The target is ferrous iron transport protein A from Methanotrichaceae.

Target sequence: MKEEYNGIMSRSRRLDELRAGQRGRIKSVSPCGSLGQRLMAMGLVEGEELEMIRLAPSGDPIEVLLRGCRLALRRSEARMVNLEAEGE

Starting antibody Fv, numbered sequentially along each chain: VH: EVQLVESGGGLVQPGGSLRLSCAASGFTVSSYEMHWVRQAPGKGLEWVASISTSFGFISYADSVKGRFTISADTSKNTAYLQMNSLRAEDTAVYYCARAPRLDYGIEVTYVMDYWGQGTLVTVSS VL: DIQMTQSPSSLSASVGDRVTITCRASQSISSYNLAWYQQKPGKAPKLLIYSASTLQSGVPSRFSGSRSGTDFTLTISSLQPEDFATYYCQQLVSSLPYTFGQGTKVELK

In silico complex, binder last:
Amino acid sequence: MKEEYNGIMSRSRRLDELRAGQRGRIKSVSPCGSLGQRLMAMGLVEGEELEMIRLAPSGDPIEVLLRGCRLALRRSEARMVNLEAEGE
Amino acid sequence: EVQLVESGGGLVQPGGSLRLSCAASGFTVSSYEMHWVRQAPGKGLEWVASISTSFGFISYADSVKGRFTISADTSKNTAYLQMNSLRAEDTAVYYCARAPRLDYGIEVTYVMDYWGQGTLVTVSS
Amino acid sequence: DIQMTQSPSSLSASVGDRVTITCRASQSISSYNLAWYQQKPGKAPKLLIYSASTLQSGVPSRFSGSRSGTDFTLTISSLQPEDFATYYCQQLVSSLPYTFGQGTKVELK
């Protein structure tokens, strides 16, 4: 019947959930297939810090700052980037 | 040869309007991010606005939000700055410049590598 | 916003002098997001250095850039007559605005 432990759960963050100016550290990239390999080749790897810069009006792309360079991601790609919880 | 040529500057009364043009040659404006930067007489550089037509990114400095509108016409390879409700503090030389366009899967180092020669806007009674 | 503070505001120098201009960011920024421009009277700014230390094509090797913490430095190793100008740093980091330093005027002594 109950699917949650207590109704207050720490939520994972995805890159597509960041607002402009928010920062995050990459925890993982899901899935691990060829798309995941392409994302990691662009530098979206565990431990890297990024900043969300802005979202295009149509909802795509998402612009991020990674290693001092700007990078455009599709929203579907950003959904695959998991971030460490805030404040860690 | 890359060139940017601004035009449309002049003398205007406070509250008036002007439209600046930045005609580009040697590249297509849709392949770059286009910027306006101004310089008041005897002062430093102040960024004003930017546009990327390929993704629809448009940004403004707080000092001009709601009064200025940046746009581009890719068929004329020209960027524009529509300036309304002009104030004395808008008096400046207005430069256009280009920066590398953001693109999927490519890391971009932003830099304004080519600038036009500028057009003077004077807002005075 | 990130404030960029240049020092000195102006300096006088002779041909052949070593000139150093400093730009301090109000908070840490990546070297990738710092550029230097030269502007001569009545002319548009010209890109000299991007990514803090990379010379733009066509820029003489007497120009160099470096970083120490939040301080970025432009150096002209042997000043030439054509180098008398105003120099600006710019940060290109945050969502906006793209802040310039206030400029450093290099004048003939």

All structures and changes in binding come from a computational model that assesses predicted interfaces, not from measurement.

The first mutant, heavy-chain G56R with Y104V, is predicted to bind more weakly than the starting design, which remains the parent. Heavy-chain G56 only grazes target P57, whereas Y104 hydrogen-bonds to target D60 and lies against P61, A72, L73 and R74. The mutant cannot be placed reliably. Valine lacks tyrosine's reach and hydroxyl, but the bulky arginine may also contribute.

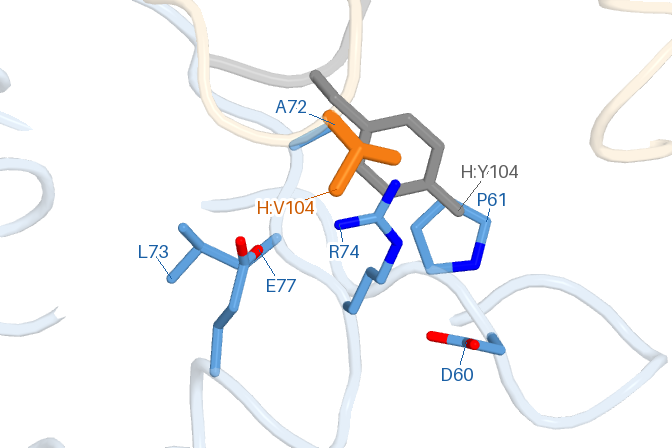
Heavy-chain Y104V near target D60, P61 and A72 to R74, with the old side chain gray, the new one orange and target residues blue. Here and below, any dashes link polar atoms that lie close in one sampled model; a bond that most other predictions lack is treated as absent in the text.

Heavy-chain I106R leaves predicted binding essentially unchanged and is not kept. Isoleucine brushes target R70 and L71, and arginine adds only a faint contact with A72, while heavy-chain Y104 loses its hydrogen bond to target D60. Neither side chain appears to engage the target enough to matter in this pose.

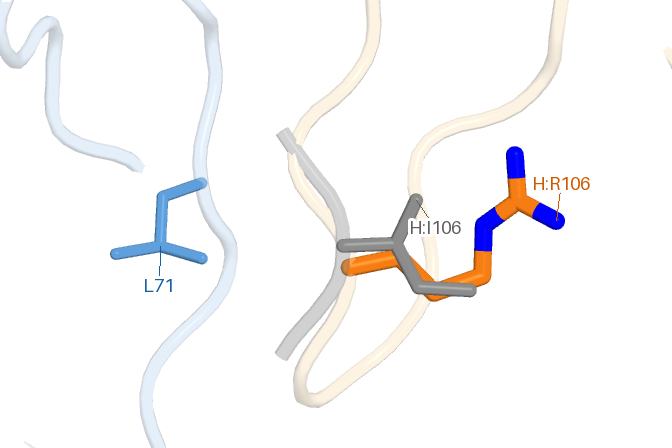
Heavy-chain I106R beside target L71.

With heavy-chain F55N and L102M, the antibody is predicted to bind more weakly. In the parent, F55 rests on target P61, and L102 fits against target E63, R70, L71 and A72. The new contacts are uncertain. Aromatic rings stack well on proline, so a small polar amide may be a poor replacement, although the two substitutions cannot be separated.

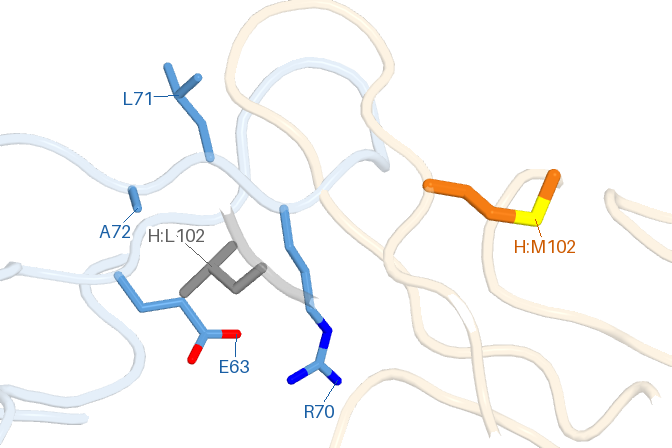
Heavy-chain L102M overlaid on the parent pose, with target E63, R70, L71 and A72.

Heavy-chain I106Y with E107M is predicted to bind more tightly and becomes the parent. Position 107 trades a salt bridge with target R67 for packing against M42, L66 and L71, while keeping its contact with C69. Heavy-chain Y106, like isoleucine, only skims target R70 and L71. Hydrogen bonds from heavy-chain Y104 to target D60 and from heavy-chain G105 to target A72 disappear. The added hydrophobic packing may outweigh these losses, but neither substitution is tested alone.

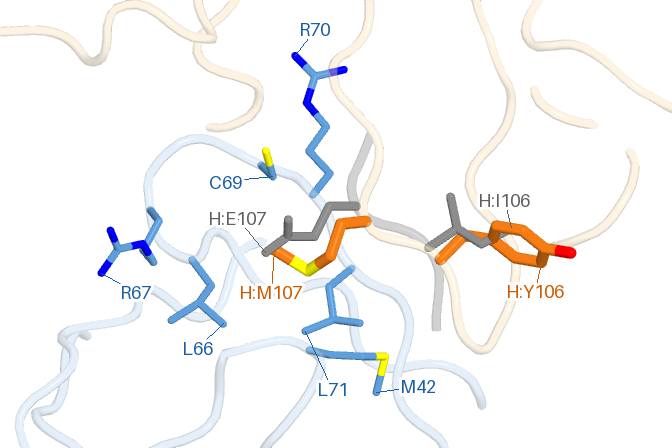
Heavy-chain E107M and I106Y with target M42, L66, R67, C69, R70 and L71.

Combining heavy-chain Y104E and Y110E gives a mutant predicted to bind much more weakly. The parent's Y104 covers target P61 and A72 to R74, and its Y110 leans on target R70. No dependable pose emerges. Although glutamate could pair with the nearby arginines, that possibility apparently does not make up for the lost aromatic surface.

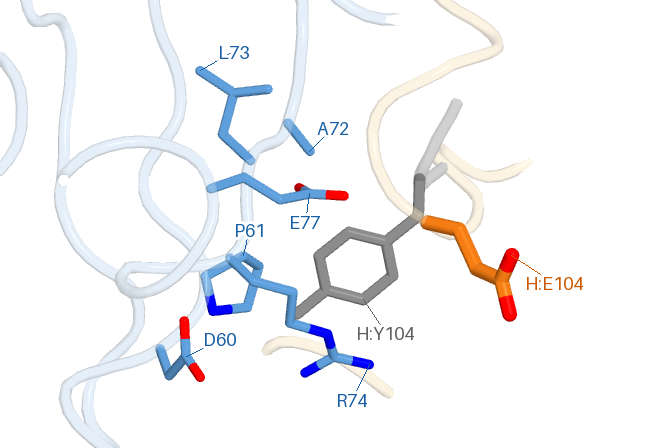
Heavy-chain Y104E near target D60, P61, A72 to R74 and E77.

The single substitution heavy-chain P100L is predicted to make the antibody bind much more tightly, and it is carried forward. Neither residue touches the target consistently, but the pose shifts. Heavy-chain R101 gains a salt bridge with target E63, heavy-chain F57 also reaches E63, and heavy-chain Y106 meets target L39. Meanwhile, heavy-chain S59 loses its hydrogen bond to target R54, and heavy-chain L102 leaves target E63 and R70. Removing proline's backbone constraint probably lets the CDR-H3 loop settle differently.

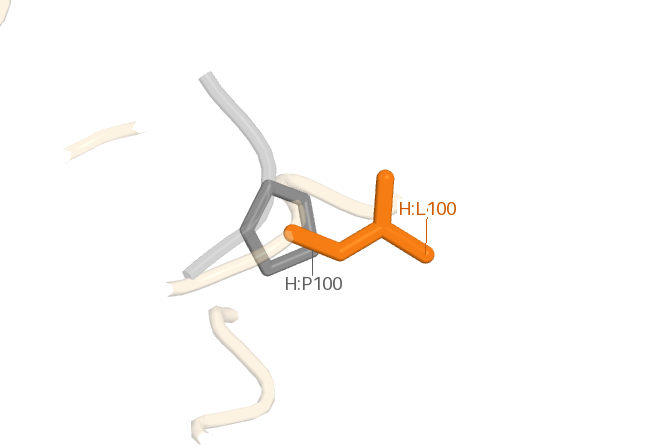
Heavy-chain P100L, with the earlier binder overlaid on the new pose and no target residue near enough to draw.

Heavy-chain S50D and M107Q together yield a mutant predicted to bind more tightly, which becomes the parent. Serine hardly reaches target R54, whereas aspartate forms a salt bridge with it. Glutamine preserves methionine's contact with target C69. Light-chain L96 gains packing on target I53, and heavy-chain R101 comes close to the like-charged target R54. The new salt bridge is a plausible source of the gain, though its effect is not isolated.

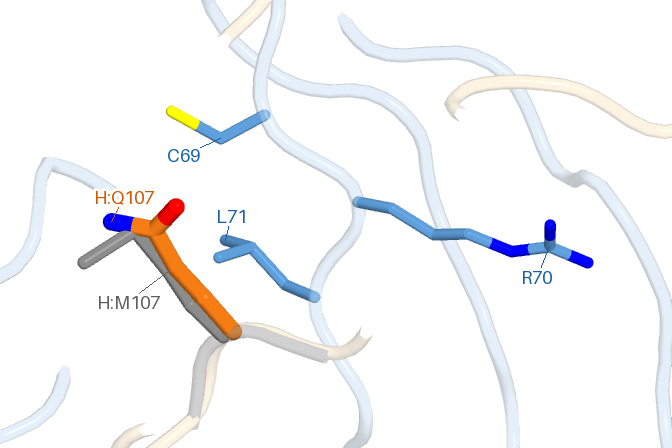
Heavy-chain M107Q beside target C69, R70 and L71.

The mutant carrying heavy-chain G56D and F57L is predicted to bind much more weakly. In the parent, G56 sits at the edge of target P57, and F57 spreads across target R54, L55, A56, P61 and E63. The mutant's placement is unresolved. Leucine may cover this patch less well than a flat ring, and aspartate may fit poorly where the loop has glycine.

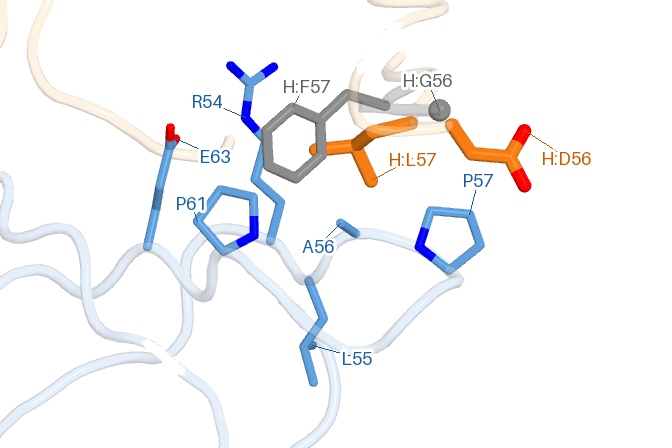
Heavy-chain F57L and G56D overlaid on the parent pose, with target R54 to P57, P61 and E63.

Heavy-chain E33D plus Y106G weakens predicted binding greatly. The parent's E33 forms a salt bridge with target R54. Its Y106 now nestles against target L39, M42, L73 and E77, hydrogen-bonds to E77 and pairs with the backbone of A72. Without a reliable mutant pose, the cause can only be inferred: glycine removes the ring and loosens the loop, while the shorter aspartate may not reach the arginine.

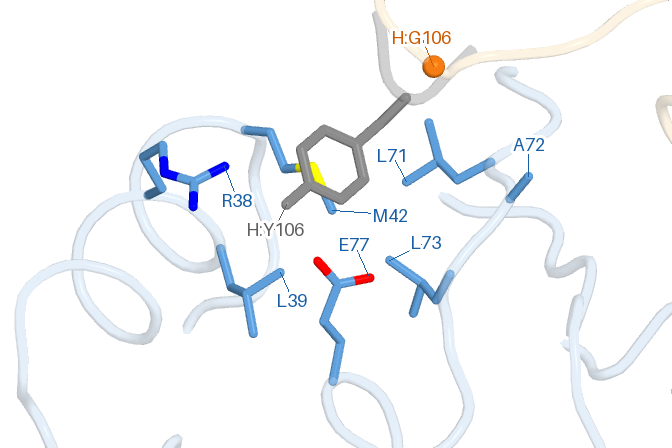
Heavy-chain Y106G overlaid on the parent pose, with target residues including L39, M42, A72, L73 and E77.

When heavy-chain F57D is paired with V108Y, the antibody is predicted to bind much more weakly. The parent's F57 covers the patch around target L55 and P61, and its V108 both packs against target R70 and makes a backbone hydrogen bond with it. The new contacts cannot be assigned. Aspartate would replace a ring with negative charge near target E63, and tyrosine may crowd the backbone pairing.

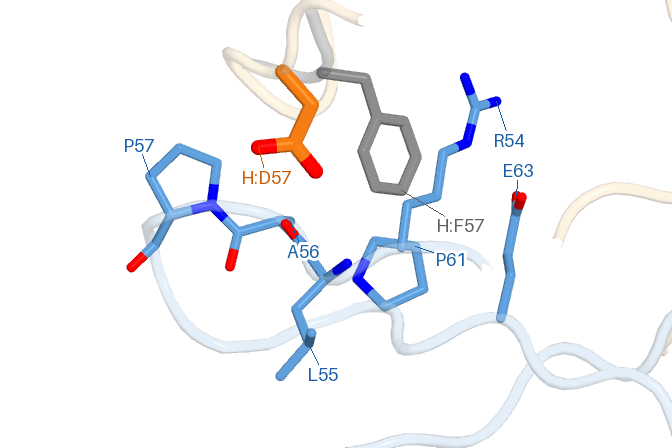
Heavy-chain F57D overlaid on the parent pose, with target R54 to P57, P61 and E63.

Heavy-chain V108E with light-chain Y98W is predicted to bind far more weakly. Both original residues pack against target R70 and hydrogen-bond to it, and the mutant has no trustworthy pose. Tryptophan is larger than tyrosine and lacks its hydroxyl, while glutamate favors an extended backbone less than valine does. Either could disturb the fit around this arginine.

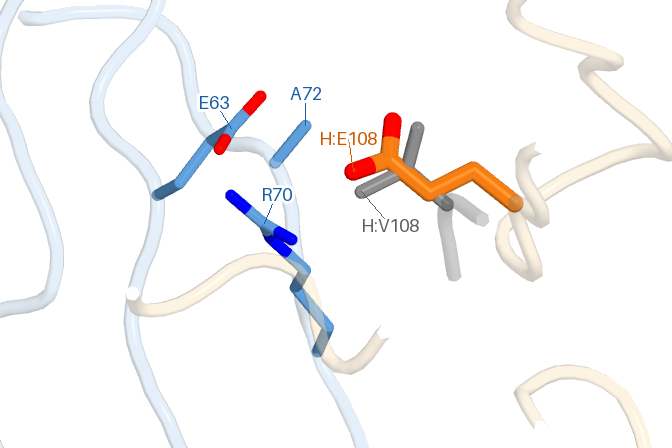
Heavy-chain V108E overlaid on the parent pose, with target E63, R70 and A72.

For heavy-chain S59R with Y110D, predicted binding is much weaker. Where serine makes only glancing contact, arginine presses its positive charge against target R54. Heavy-chain D110 forms a salt bridge with target R70 but gives up tyrosine's packing there and its hydrogen bonds to target R54 and E63. Light-chain L96 and Y98 also lose their packing on target I53 and R70, respectively. Repulsion and lost contacts together probably outweigh the new charge pair.

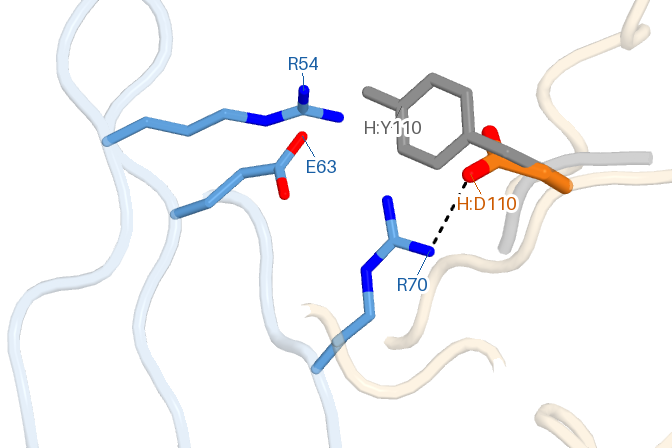
Heavy-chain Y110D among target R54, E63 and R70.

A mutant with heavy-chain V108E and light-chain L92E is predicted to bind much more weakly. Both parent residues hydrogen-bond to target R70 through their backbones, an interaction that needs no acidic side chain. The resulting arrangement is uncertain, but glutamates gathered here might repel each other or target E63. Both mutants containing V108E fare poorly, which casts suspicion on it without isolating it.

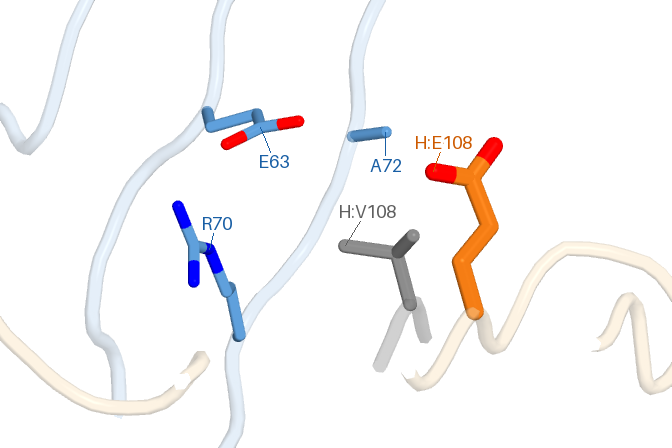
Heavy-chain V108E placed on the parent pose, near target E63, R70 and A72.

Light-chain S28F and V93Q produce an antibody predicted to bind much more weakly. Phenylalanine turns a faint contact with target G68 into packing, while position 93 moves from target C69 and R70 to L65 and G68. Losing valine's fit beside the arginine may matter, but the contacts do not clearly explain so large a drop.

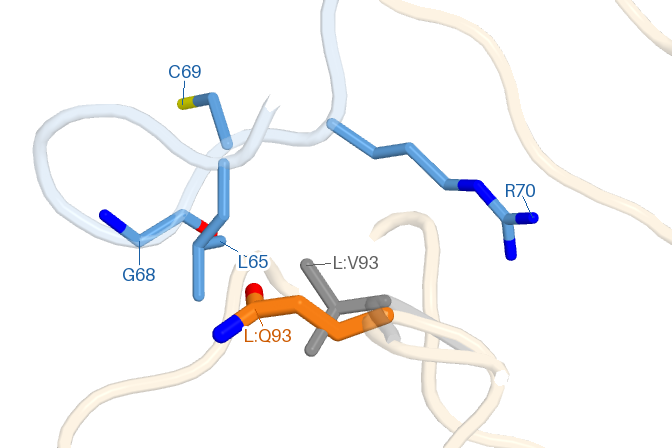
Light-chain V93Q with target L65, G68, C69 and R70.

Heavy-chain Q107M with light-chain L96M is predicted to bind more weakly, so the parent stands. Heavy-chain position 107 touches target C69 either way, but light-chain M96 does not maintain leucine's contact with target I53. Light-chain V93 also shifts its packing from target C69 and R70 to L65, while gaining a backbone hydrogen bond to R70. The contact changes point toward the light chain, though either substitution could contribute.

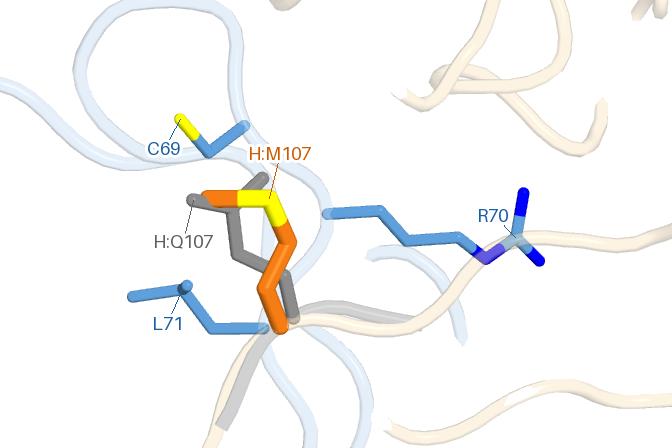
Heavy-chain Q107M beside target C69, R70 and L71.

The best design carries heavy-chain S50D, P100L, I106Y and E107Q. Its interface is modelled with confidence, and it is predicted to bind much more tightly than the starting antibody.

Final sequence: VH: EVQLVESGGGLVQPGGSLRLSCAASGFTVSSYEMHWVRQAPGKGLEWVADISTSFGFISYADSVKGRFTISADTSKNTAYLQMNSLRAEDTAVYYCARALRLDYGYQVTYVMDYWGQGTLVTVSS VL: DIQMTQSPSSLSASVGDRVTITCRASQSISSYNLAWYQQKPGKAPKLLIYSASTLQSGVPSRFSGSRSGTDFTLTISSLQPEDFATYYCQQLVSSLPYTFGQGTKVELK

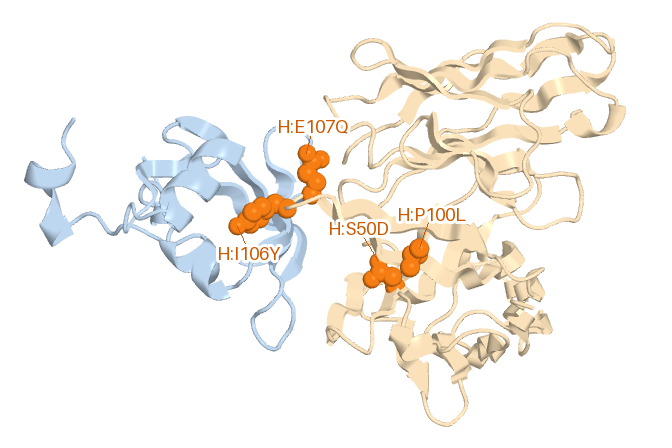
The final complex, with the target pale blue, the binder pale orange and side chains that differ from the start as orange spheres.

The predictions favor a binder that treats target R54 and R70 differently. R54 suits acidic partners, here heavy-chain E33 and D50. R70 suits close packing and hydrogen bonds from uncharged residues: heavy-chain V108 and Y110, and light-chain L92, V93 and Y98. Around them, the favored design has aromatic rings at heavy-chain 55 and 57 over target P61, tyrosine at heavy-chain 106 against target L39, M42 and E77, and heavy-chain R101 opposite target E63. Heavy-chain Q107 and light-chain L96 add packing on target C69 and I53, respectively. The only gain traced to a single substitution comes from leucine replacing proline at heavy-chain 100, apparently through loop shape.

The predictions disfavor shrinking the interface aromatics, adding positive charge at heavy-chain 59 beside target R54, and replacing the residues around target R70 with acids. These cautions rest on paired substitutions, so they are firmer as a pattern than for any one position.